Editing a nanobody against a Pseudoalteromonas YqcC-like protein

The surface that the nanobody covered on its target, a YqcC-like domain-containing protein from Pseudoalteromonas, was made of helices and their connecting loops. It was rich in aromatic and aliphatic side chains, with a few charged ones among them. All structures and binding outcomes here were computed, not measured.

Target sequence: MDHPVWQLLDELEHTLREAELWQAKPVPAQALLSVQPFCCDTLRFEQWLQFVFIVKMRALIQSGAALPANMAIAPMAEVSFAQHPDYQALHSVLQRLDSVVSESAPC

Starting nanobody: EVQLLESGGGEVQPGGSLRLSCAASGFTFSSSWMSWYRQAPGKQREWVSTISNDGGTGYAESVKGRFTISRDNAKNTLYLQMSSLRAEDTAVYYCAKHNMGGLDSDDDDIFRVYWGQGTLVTVKP

This is the structural model for those sequences.
């Protein structure tokens, strides 16, 4: 798909796979329905990226729906992946996603 | 209703210290990822620091070693301890709550960031 955000989502998937953070085995469906912000009681951040974030963003693009404003997920990479050897690649793609999806900050 | 109220800003000399507070209400603070951002006059808002629900922290390169983010879940309060302040740290500082849910969340809510009103920090000679 030739959508700038879709291309970044493909890059995120690739980066997660190269970082050995993409899992082949699905998470239990109940874990995806967490009532906590960020699914923090059920999923690690990389699992949330794989099974919630990428899934939702691709669905929004495919349906022609508006993408959310004020997205800010790159800071999570600093907290979650600071010790990971591929941190810079992971942070960079998430930072670009935040920039492309989020417009100017509100006044 | 999510409410975030920053305080503790003020004027300080270079090399000085300040502690910012953010009083939070209207959500489960202990389960939330929280951040500080700042916006200097004429600049875009920039990320400063994030703390996870379980206490993991991250910092922008420009503030590492000088700023410390912390939280007190019993008081529903986020803190930013700033030390070794420089003129470039002059900005309005914003408390932020990240709202990242599961697949059954409203699409607008799953990625939403909630902002406080801000507190001004001025570093002057």
């Amino acid at each position: 798909m030739d959508h700038p955000v879709w291309q970044l989502l493909d890059e995120l998937e690739h980066t997660l796979r190269e970082a050995e953070l993409w899992q082949a085995k699905p998470v239990p469906a109940q874990a995806l329905l967490s009532v906590q912000p960020f699914c923090c009681d059920t999923l690690r951040f990389e699992q949330w990226l794989q099974f919630v974030f990428i899934v939702k963003m691709r669905a929004l693009i495919q349906s022609g729906a508006a993408l959310p404003a004020n997205m800010a997920i790159a800071p999570m990479a600093e907290v979650s992946f600071a010790q990971h050897p591929d941190y810079q690649a992971l942070h960079s793609v998430l930072q670009r996603l935040d920039s492309v999806v989020s417009e100017s900050a509100p006044c | 209703e999510v409410q975030l109220l920053e305080s503790g800003g003020g004027e300080v000399q270079p090399g000085g210290s300040l502690r910012l507070s953010c009083a939070a209400s209207g959500f489960t603070f202990s389960s939330s990822w929280m951040s500080w951002y700042r916006q200097a006059p004429g600049k875009q808002r920039e990320w400063v620091s994030t703390i996870s629900n379980d206490g993991g922290t991250g910092y922008a390169e420009s503030v590492k070693g000088r700023f410390t983010i912390s939280r007190d879940n019993a008081k529903n309060t986020l803190y930013l301890q700033m030390s070794s302040l420089r003129a470039e740290d002059t900005a309005v500082y914003y408390c932020a709550k990240h709202n990242m849910g599961g697949l059954d969340s409203d699409d607008d809510d799953i990625f939403r960031v909630y902002w406080g009103q801000g507190t001004l920090v001025t570093v002057k000679p």

Residues are numbered sequentially along each chain, not by an antibody scheme. At the start, the binder's CDR3 reached from target Leu32 across Trp48 and Lys56 to Ala72, while binder Trp33, Trp47 and Thr50 covered the target helix bearing Pro75, Met76, Glu78 and Val79. Every edit was made to the binder, and each trial was built on and compared with the best design so far.

Trial 1 combined Asn53His in CDR2 with Arg112Gly in CDR3. Asn53 had grazed target Cys40, and Arg112 had no steady partner. Predicted binding was improved, and both edits were kept. His53 packed against target Cys40, and binder Phe111 gained a backbone hydrogen bond with target Ala72. Target Lys56 lost its salt bridge to binder Asp107 but bonded to the backbone of binder Ser105. Glycine may have let CDR3 settle closer, though neither edit was tested alone.

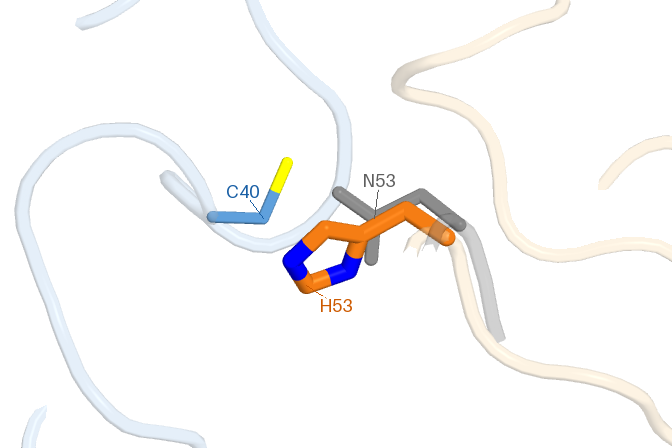
Asn53His beside target Cys40, with the old side chain gray, the new one orange and the target residue blue. The close-ups each come from a single predicted structure, whose polar contacts are dashed; only those that persist from model to model count as bonds in the text.

Trial 2 made His98Val in CDR3, where histidine had rested on target Phe38 and Met76. The design came out far behind in the prediction and was dropped. No reliable pose emerged, so it could only be inferred that a short, branched side chain was a poor substitute for the polar ring.

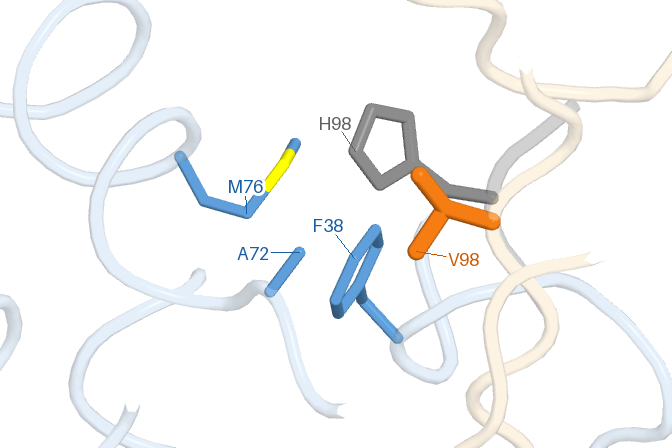
His98Val with target Phe38, Ala72 and Met76.

Trial 3 paired Phe111Arg with Gly112Asp. Phe111 had nestled among target Trp48, Phe53, Lys56, Met57, Pro68 and Met71, while Gly112 skimmed target Asn70 to Ala72. The pair was predicted to destabilize the complex greatly. Arg111 only brushed target Ala69, although Asp112 met target Met71 and hydrogen-bonded to the Ala72 backbone. Two new charges probably suited this largely nonpolar patch poorly.

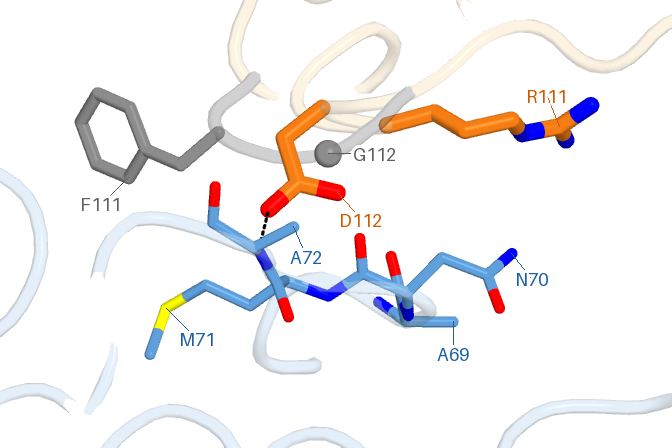
Phe111Arg and Gly112Asp near target Ala69 to Ala72, with the old binder laid onto the new pose.

In trial 4, Val113Ala shortened a CDR3 side chain that had lightly touched target Asn70 and Ala72. Predicted affinity was much lower. Ala113 retained only the faint contact with Asn70. So small a loss hardly explained the result, and valine may have helped to hold the loop in shape.

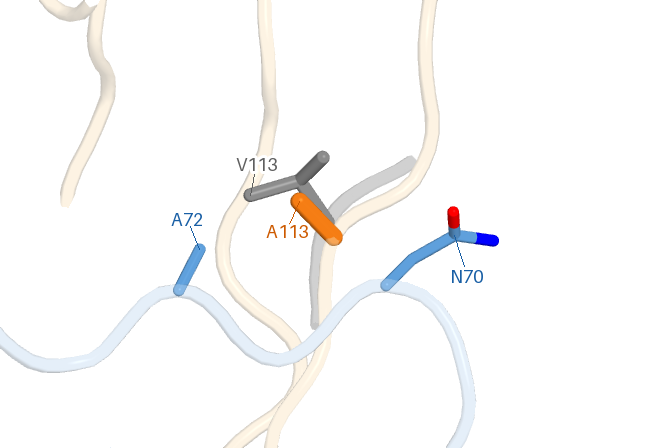
Val113Ala beside target Asn70 and Ala72.

Trial 5 introduced Trp33Leu in CDR1 and Thr50Ala in CDR2. Trp33 had covered target Phe38, Met76 and Val79, and Thr50 also lay against Val79. Predicted binding was reduced. Neither replacement packed firmly against Val79, and binder His98 lost its contacts with target Phe38 and Met76. The smaller side chains likely left this hydrophobic surface underfilled.

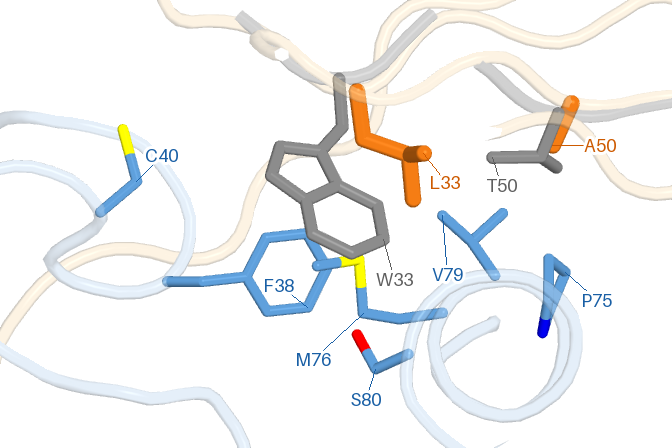
Trp33Leu and Thr50Ala with target Phe38, Pro75, Met76 and Val79.

Trial 6 joined Gly56Ala, at a CDR2 position grazing target Val79, with Phe111Ser, which removed the ring from the patch around target Trp48 and Phe53. Predicted binding was essentially unchanged, and the edits were not adopted. Ser111 kept only target Met71 and lacked the backbone bond to Ala72. However, binder His98 regained target Ala72, and binder Asp107 recovered its contact with target Leu60 and its salt bridge to Lys56. These gains may have offset the missing ring.

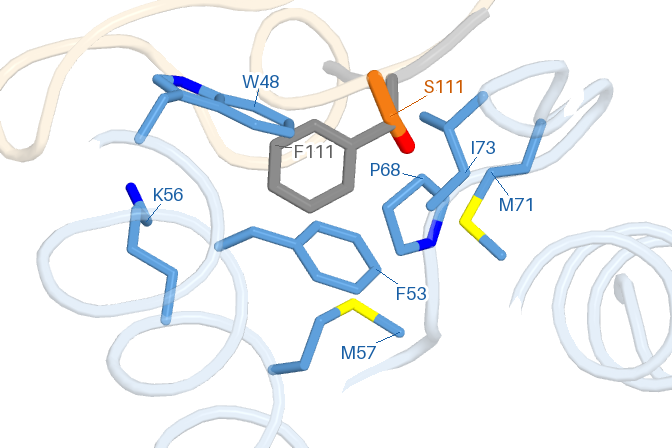
Phe111Ser among target Trp48, Phe53, Lys56, Met57, Pro68 and Met71.

Trial 7 made Thr57Trp and Gly112Tyr. Thr57, in CDR2, had lain loosely by target Glu78 and Val79, and Gly112 by target Asn70 to Ala72. The variant was expected to be a much weaker binder. Trp57 merely brushed Val79. Tyr112 packed against Asn70, and binder Val113 formed a backbone bond with that residue, but binder Phe111 lost its own with Ala72. Bulk at position 112 may have shifted how the two backbones paired.

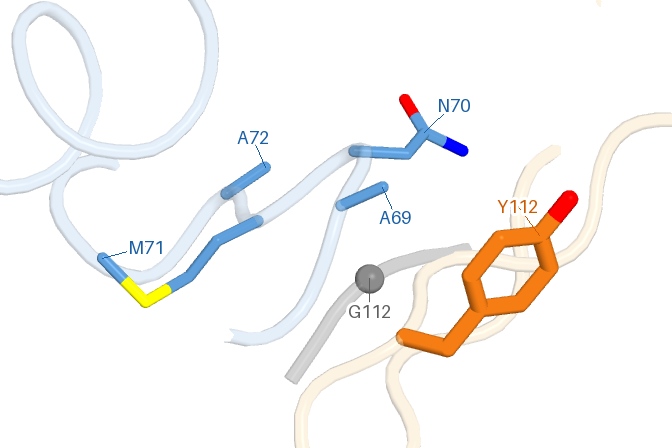
Gly112Tyr alongside target Ala69, Asn70, Met71 and Ala72.

Trial 8 tested Met100Trp alone, at a CDR3 residue that had contacted target Phe38, Trp48 and Ile73. It came out behind in the prediction. Trp100 kept all three partners, added target Met76 and made a backbone hydrogen bond with Phe38. The contacts did not explain the decline, though flexible methionine perhaps fitted with less strain than a rigid ring.

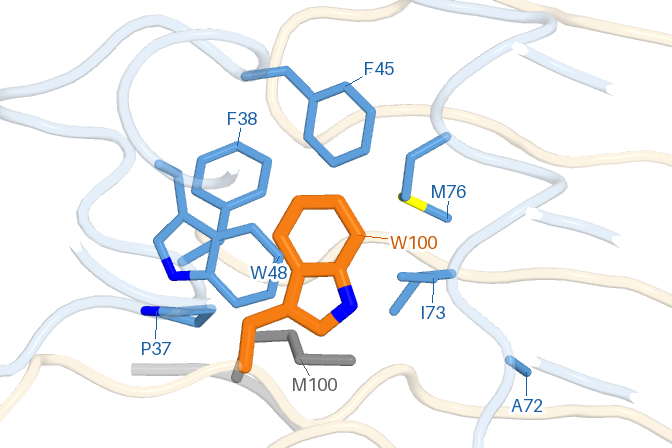
Met100Trp with target Phe38, Trp48, Ile73 and Met76.

Trial 9 brought together Ser32Trp in CDR1 and Leu103Lys in CDR3. Ser32 had just reached target Pro37, while Leu103 lay on target Leu32 and Val55 and hydrogen-bonded through its backbone to Leu32 and Lys56. Predicted affinity was lower. Trp32 packed against Pro37, but Lys103 held only Leu32, and binder Asp104 and Ser105 lost their contacts. Placing a positive charge near target Lys56 plausibly loosened this stretch.

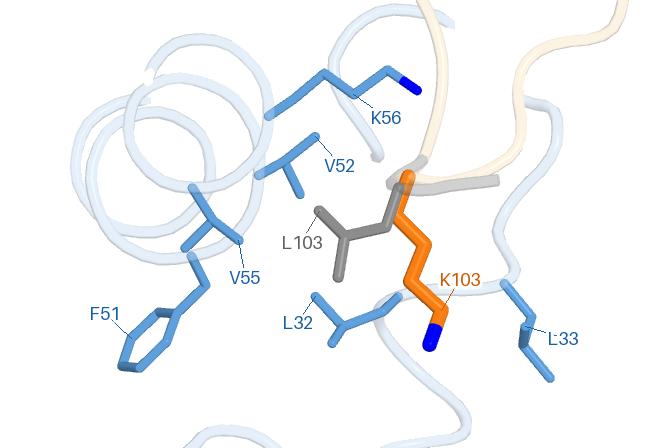
Leu103Lys with target Leu32, Val52, Val55 and Lys56.

Trial 10 made Ser52Leu and Asp104Met. Ser52, in CDR2, had grazed target Val79, and Asp104 had leaned on target Leu33. Predicted binding was sharply reduced. The binder could not be placed with confidence, leaving it unclear which swap of a polar residue for a larger, nonpolar one mattered.

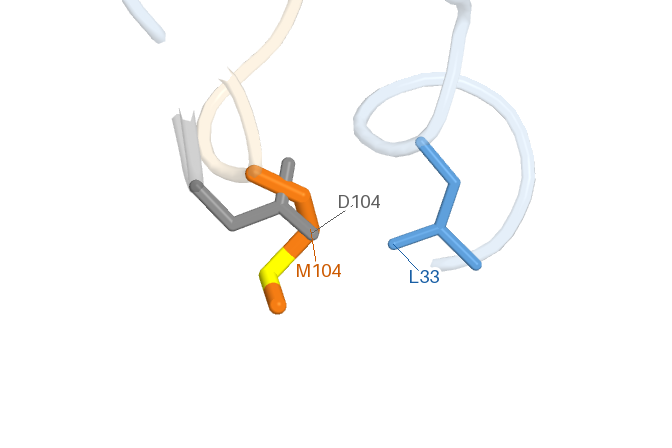
Asp104Met next to target Leu33.

Trial 11 combined Trp33Leu with Thr57Phe. Trp33 had spanned target Phe38, Met76 and Val79, and Thr57 had skirted target Glu78 and Val79. The design fell far behind in the prediction and gave no dependable pose. Together with trial 5, this suggested a preference for the broad indole ring at position 33, although Trp33Leu was never isolated.

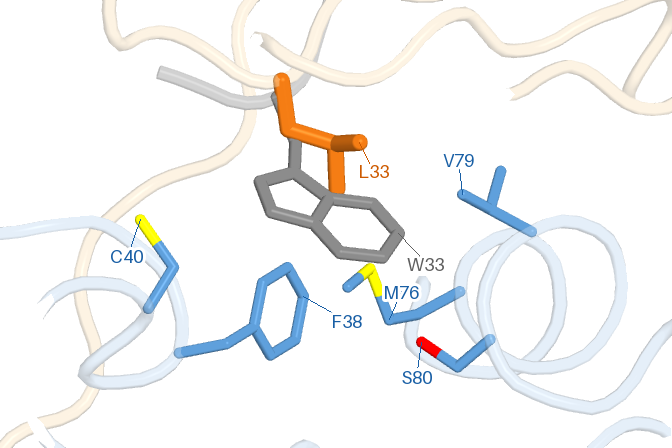
Trp33Leu with target Phe38, Cys40, Met76, Val79 and Ser80.

In trial 12, Ser52Val and Ser105Lys replaced one serine lightly touching target Val79 and another whose backbone bonded to target Lys56. The edits were predicted to destabilize the complex severely. The pose was too uncertain to read, but crowding in CDR2 and repulsion between the lysines were both possible causes.

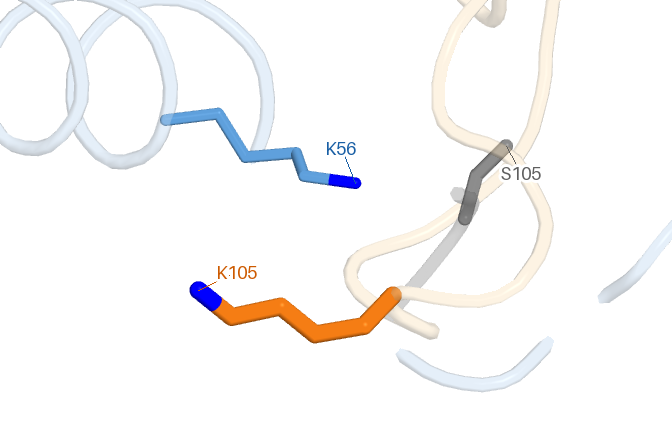
Ser105Lys beside target Lys56.

Trial 13 made Gly58Val in CDR2, where glycine had been in faint contact with target Glu78 and Val79. Predicted affinity was far lower, and no trustworthy arrangement was found. There may have been no room for a branched side chain against the helix, or the backbone may have needed glycine's freedom.

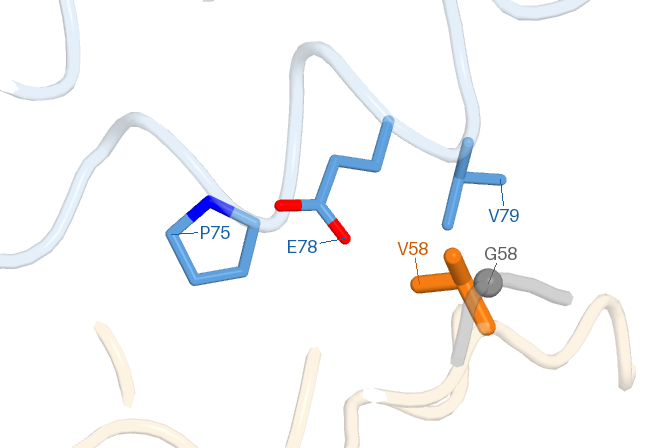
Gly58Val near target Pro75, Glu78 and Val79.

Trial 14 introduced His98Glu, exchanging the ring that lay on target Phe38 and Met76 for a carboxylate. A much weaker binder was expected from the prediction. As with valine, the pose was unresolved. Loss of the ring was the shared feature, and burying a charge may have added to the cost.

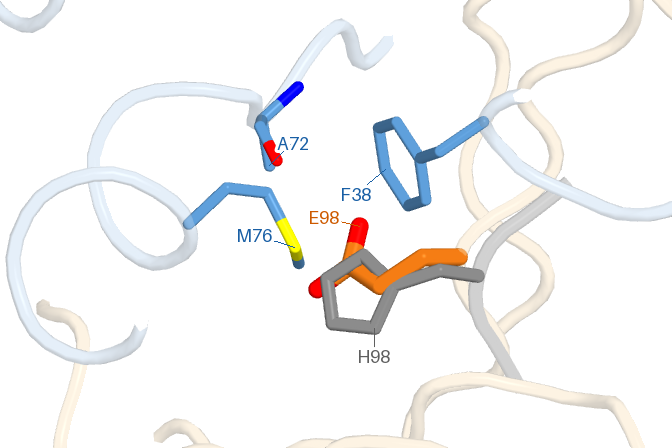
His98Glu with target Phe38, Ala72 and Met76.

Trial 15 tested Ile110Leu in CDR3, where isoleucine had packed against target Lys56 and Pro68. The edit was predicted to stabilize the complex and was carried forward. Leu110 packed against Lys56 alone, so no added contact accounted for the gain. Moving the branch point away from the backbone may have eased the loop's conformation.

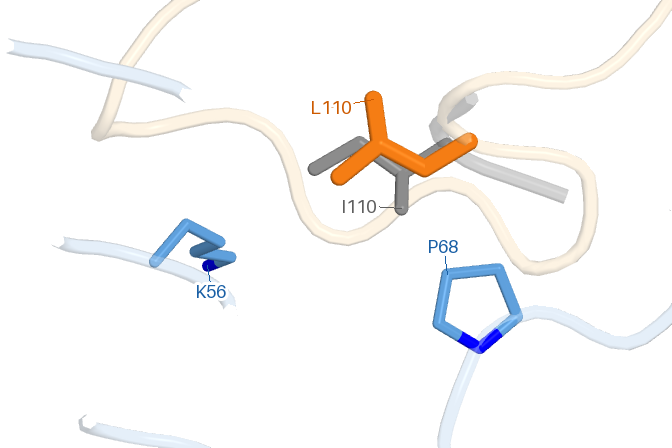
Ile110Leu with target Lys56 and Pro68.

Trial 16 paired Ser31Val in CDR1 with Gly112Ile. Ser31 had hydrogen-bonded to target Gln36, and Gly112 had skimmed target Asn70 to Ala72. Predicted binding was greatly reduced. Val31 lay on target Gln36 and Pro37, Ile112 grazed target Ala69 and Asn70, and binder Phe111 again lost its backbone bond to Ala72. The resemblance to trial 7 cast suspicion on the loss of glycine.

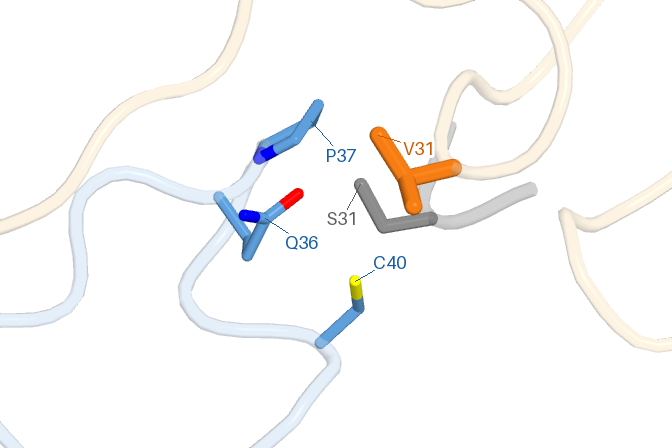
Ser31Val beside target Gln36, Pro37 and Cys40.

Trial 17 paired Ser31Phe with Asp108Pro. Ser31 still had its hydrogen bond to target Gln36, while Asp108 in CDR3 had no lasting contact. The design came out ahead in the prediction and became the best design so far. Phe31 packed against target Pro37 and Asp41, Pro108 brushed target Pro68 and Ala69, and binder Asp104 gained hydrogen bonds to the side chain and backbone of target Ser34. Aromatic packing on proline, a stiffer CDR3 or both could have been responsible.

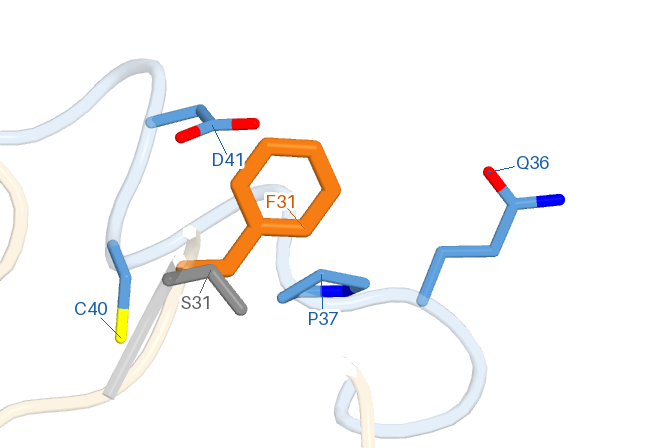
Ser31Phe with target Gln36, Pro37, Cys40 and Asp41.

Trial 18 made His98Ile and Gly102Ser. His98 by then lay on target Pro75 and Met76 and hydrogen-bonded to the Ala72 backbone, while Gly102 lightly touched target Leu32 to Ser34, Val52 and Lys56. Predicted affinity was lower. Ser102 packed against target Leu33 and Ser34 and bonded to the latter's backbone, but Ile98 kept only Met76. Losing histidine probably outweighed anything serine added.

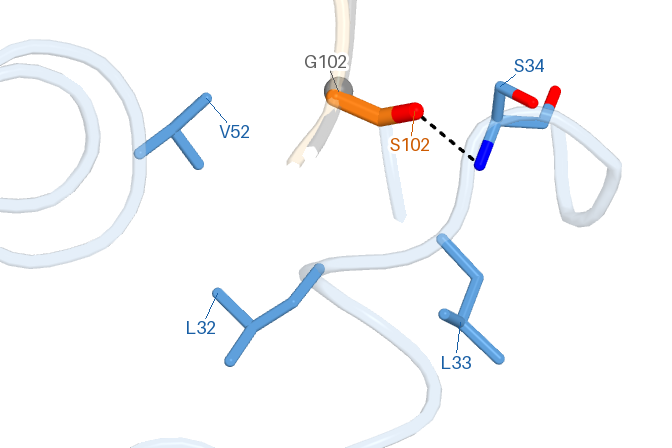
Gly102Ser among target Leu32, Leu33, Ser34 and Val52.

Trial 19 combined Met100Phe with Phe111Tyr. Met100 had contacted target Cys40, Trp48 and Met76, and Phe111 had occupied the patch around target Trp48 and Phe53. The variant was expected to be a weaker binder. Tyr111 preserved every contact, whereas Phe100 traded Cys40 for target Phe38 and lost a backbone hydrogen bond to Trp48. As in trial 8, a ring at position 100 may have fitted less well, though a cost from the tyrosine hydroxyl could not be excluded.

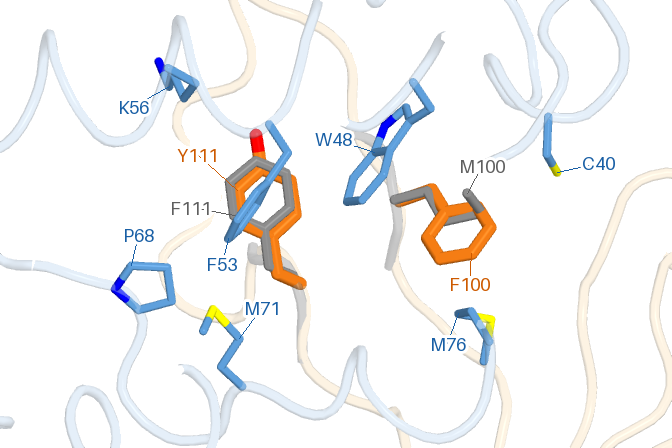
Phe111Tyr and Met100Phe with target Cys40, Trp48, Phe53, Met71 and Met76.

The overall best design came from trial 17 and carried Ser31Phe, Asn53His, Asp108Pro, Ile110Leu and Arg112Gly. It came out far ahead of the starting nanobody in the prediction, with a confidently modelled interface.

Final nanobody: EVQLLESGGGEVQPGGSLRLSCAASGFTFSFSWMSWYRQAPGKQREWVSTISHDGGTGYAESVKGRFTISRDNAKNTLYLQMSSLRAEDTAVYYCAKHNMGGLDSDDPDLFGVYWGQGTLVTVKP

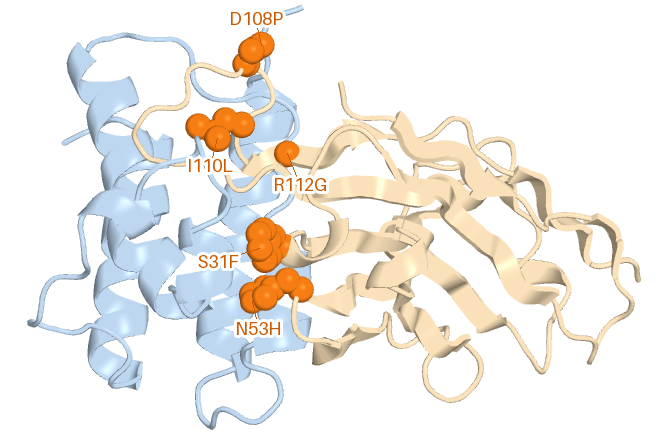
The whole final complex, with the target pale blue, the binder pale orange and side chains that differ from the start as orange spheres.

Against this target, the predictions favored a binder that combined nonpolar packing with backbone hydrogen bonds along CDR3. They preferred histidine at binder position 98, by target Ala72 and Met76, and flexible methionine at 100, by target Trp48. Leucine suited 103 and 110, near target Lys56, and valine did much better than alanine at 113. Phenylalanine at 111 filled the patch around target Phe53, although serine was tolerated in one pairing. Evidence from paired edits also favored glycine at 112, proline at 108, phenylalanine at 31 against target Pro37, and binder Trp33 and Thr50 over target Val79.

The predictions disfavored replacing binder His98, putting an aromatic ring at 100 or placing valine at 58. Less certainly, because those edits came in pairs, they disfavored larger side chains at 52, 57 and 112 and positive charges at 103, 105 and 111. A light contact did not mean that a position was free to change, and extra contacts did not ensure higher predicted affinity.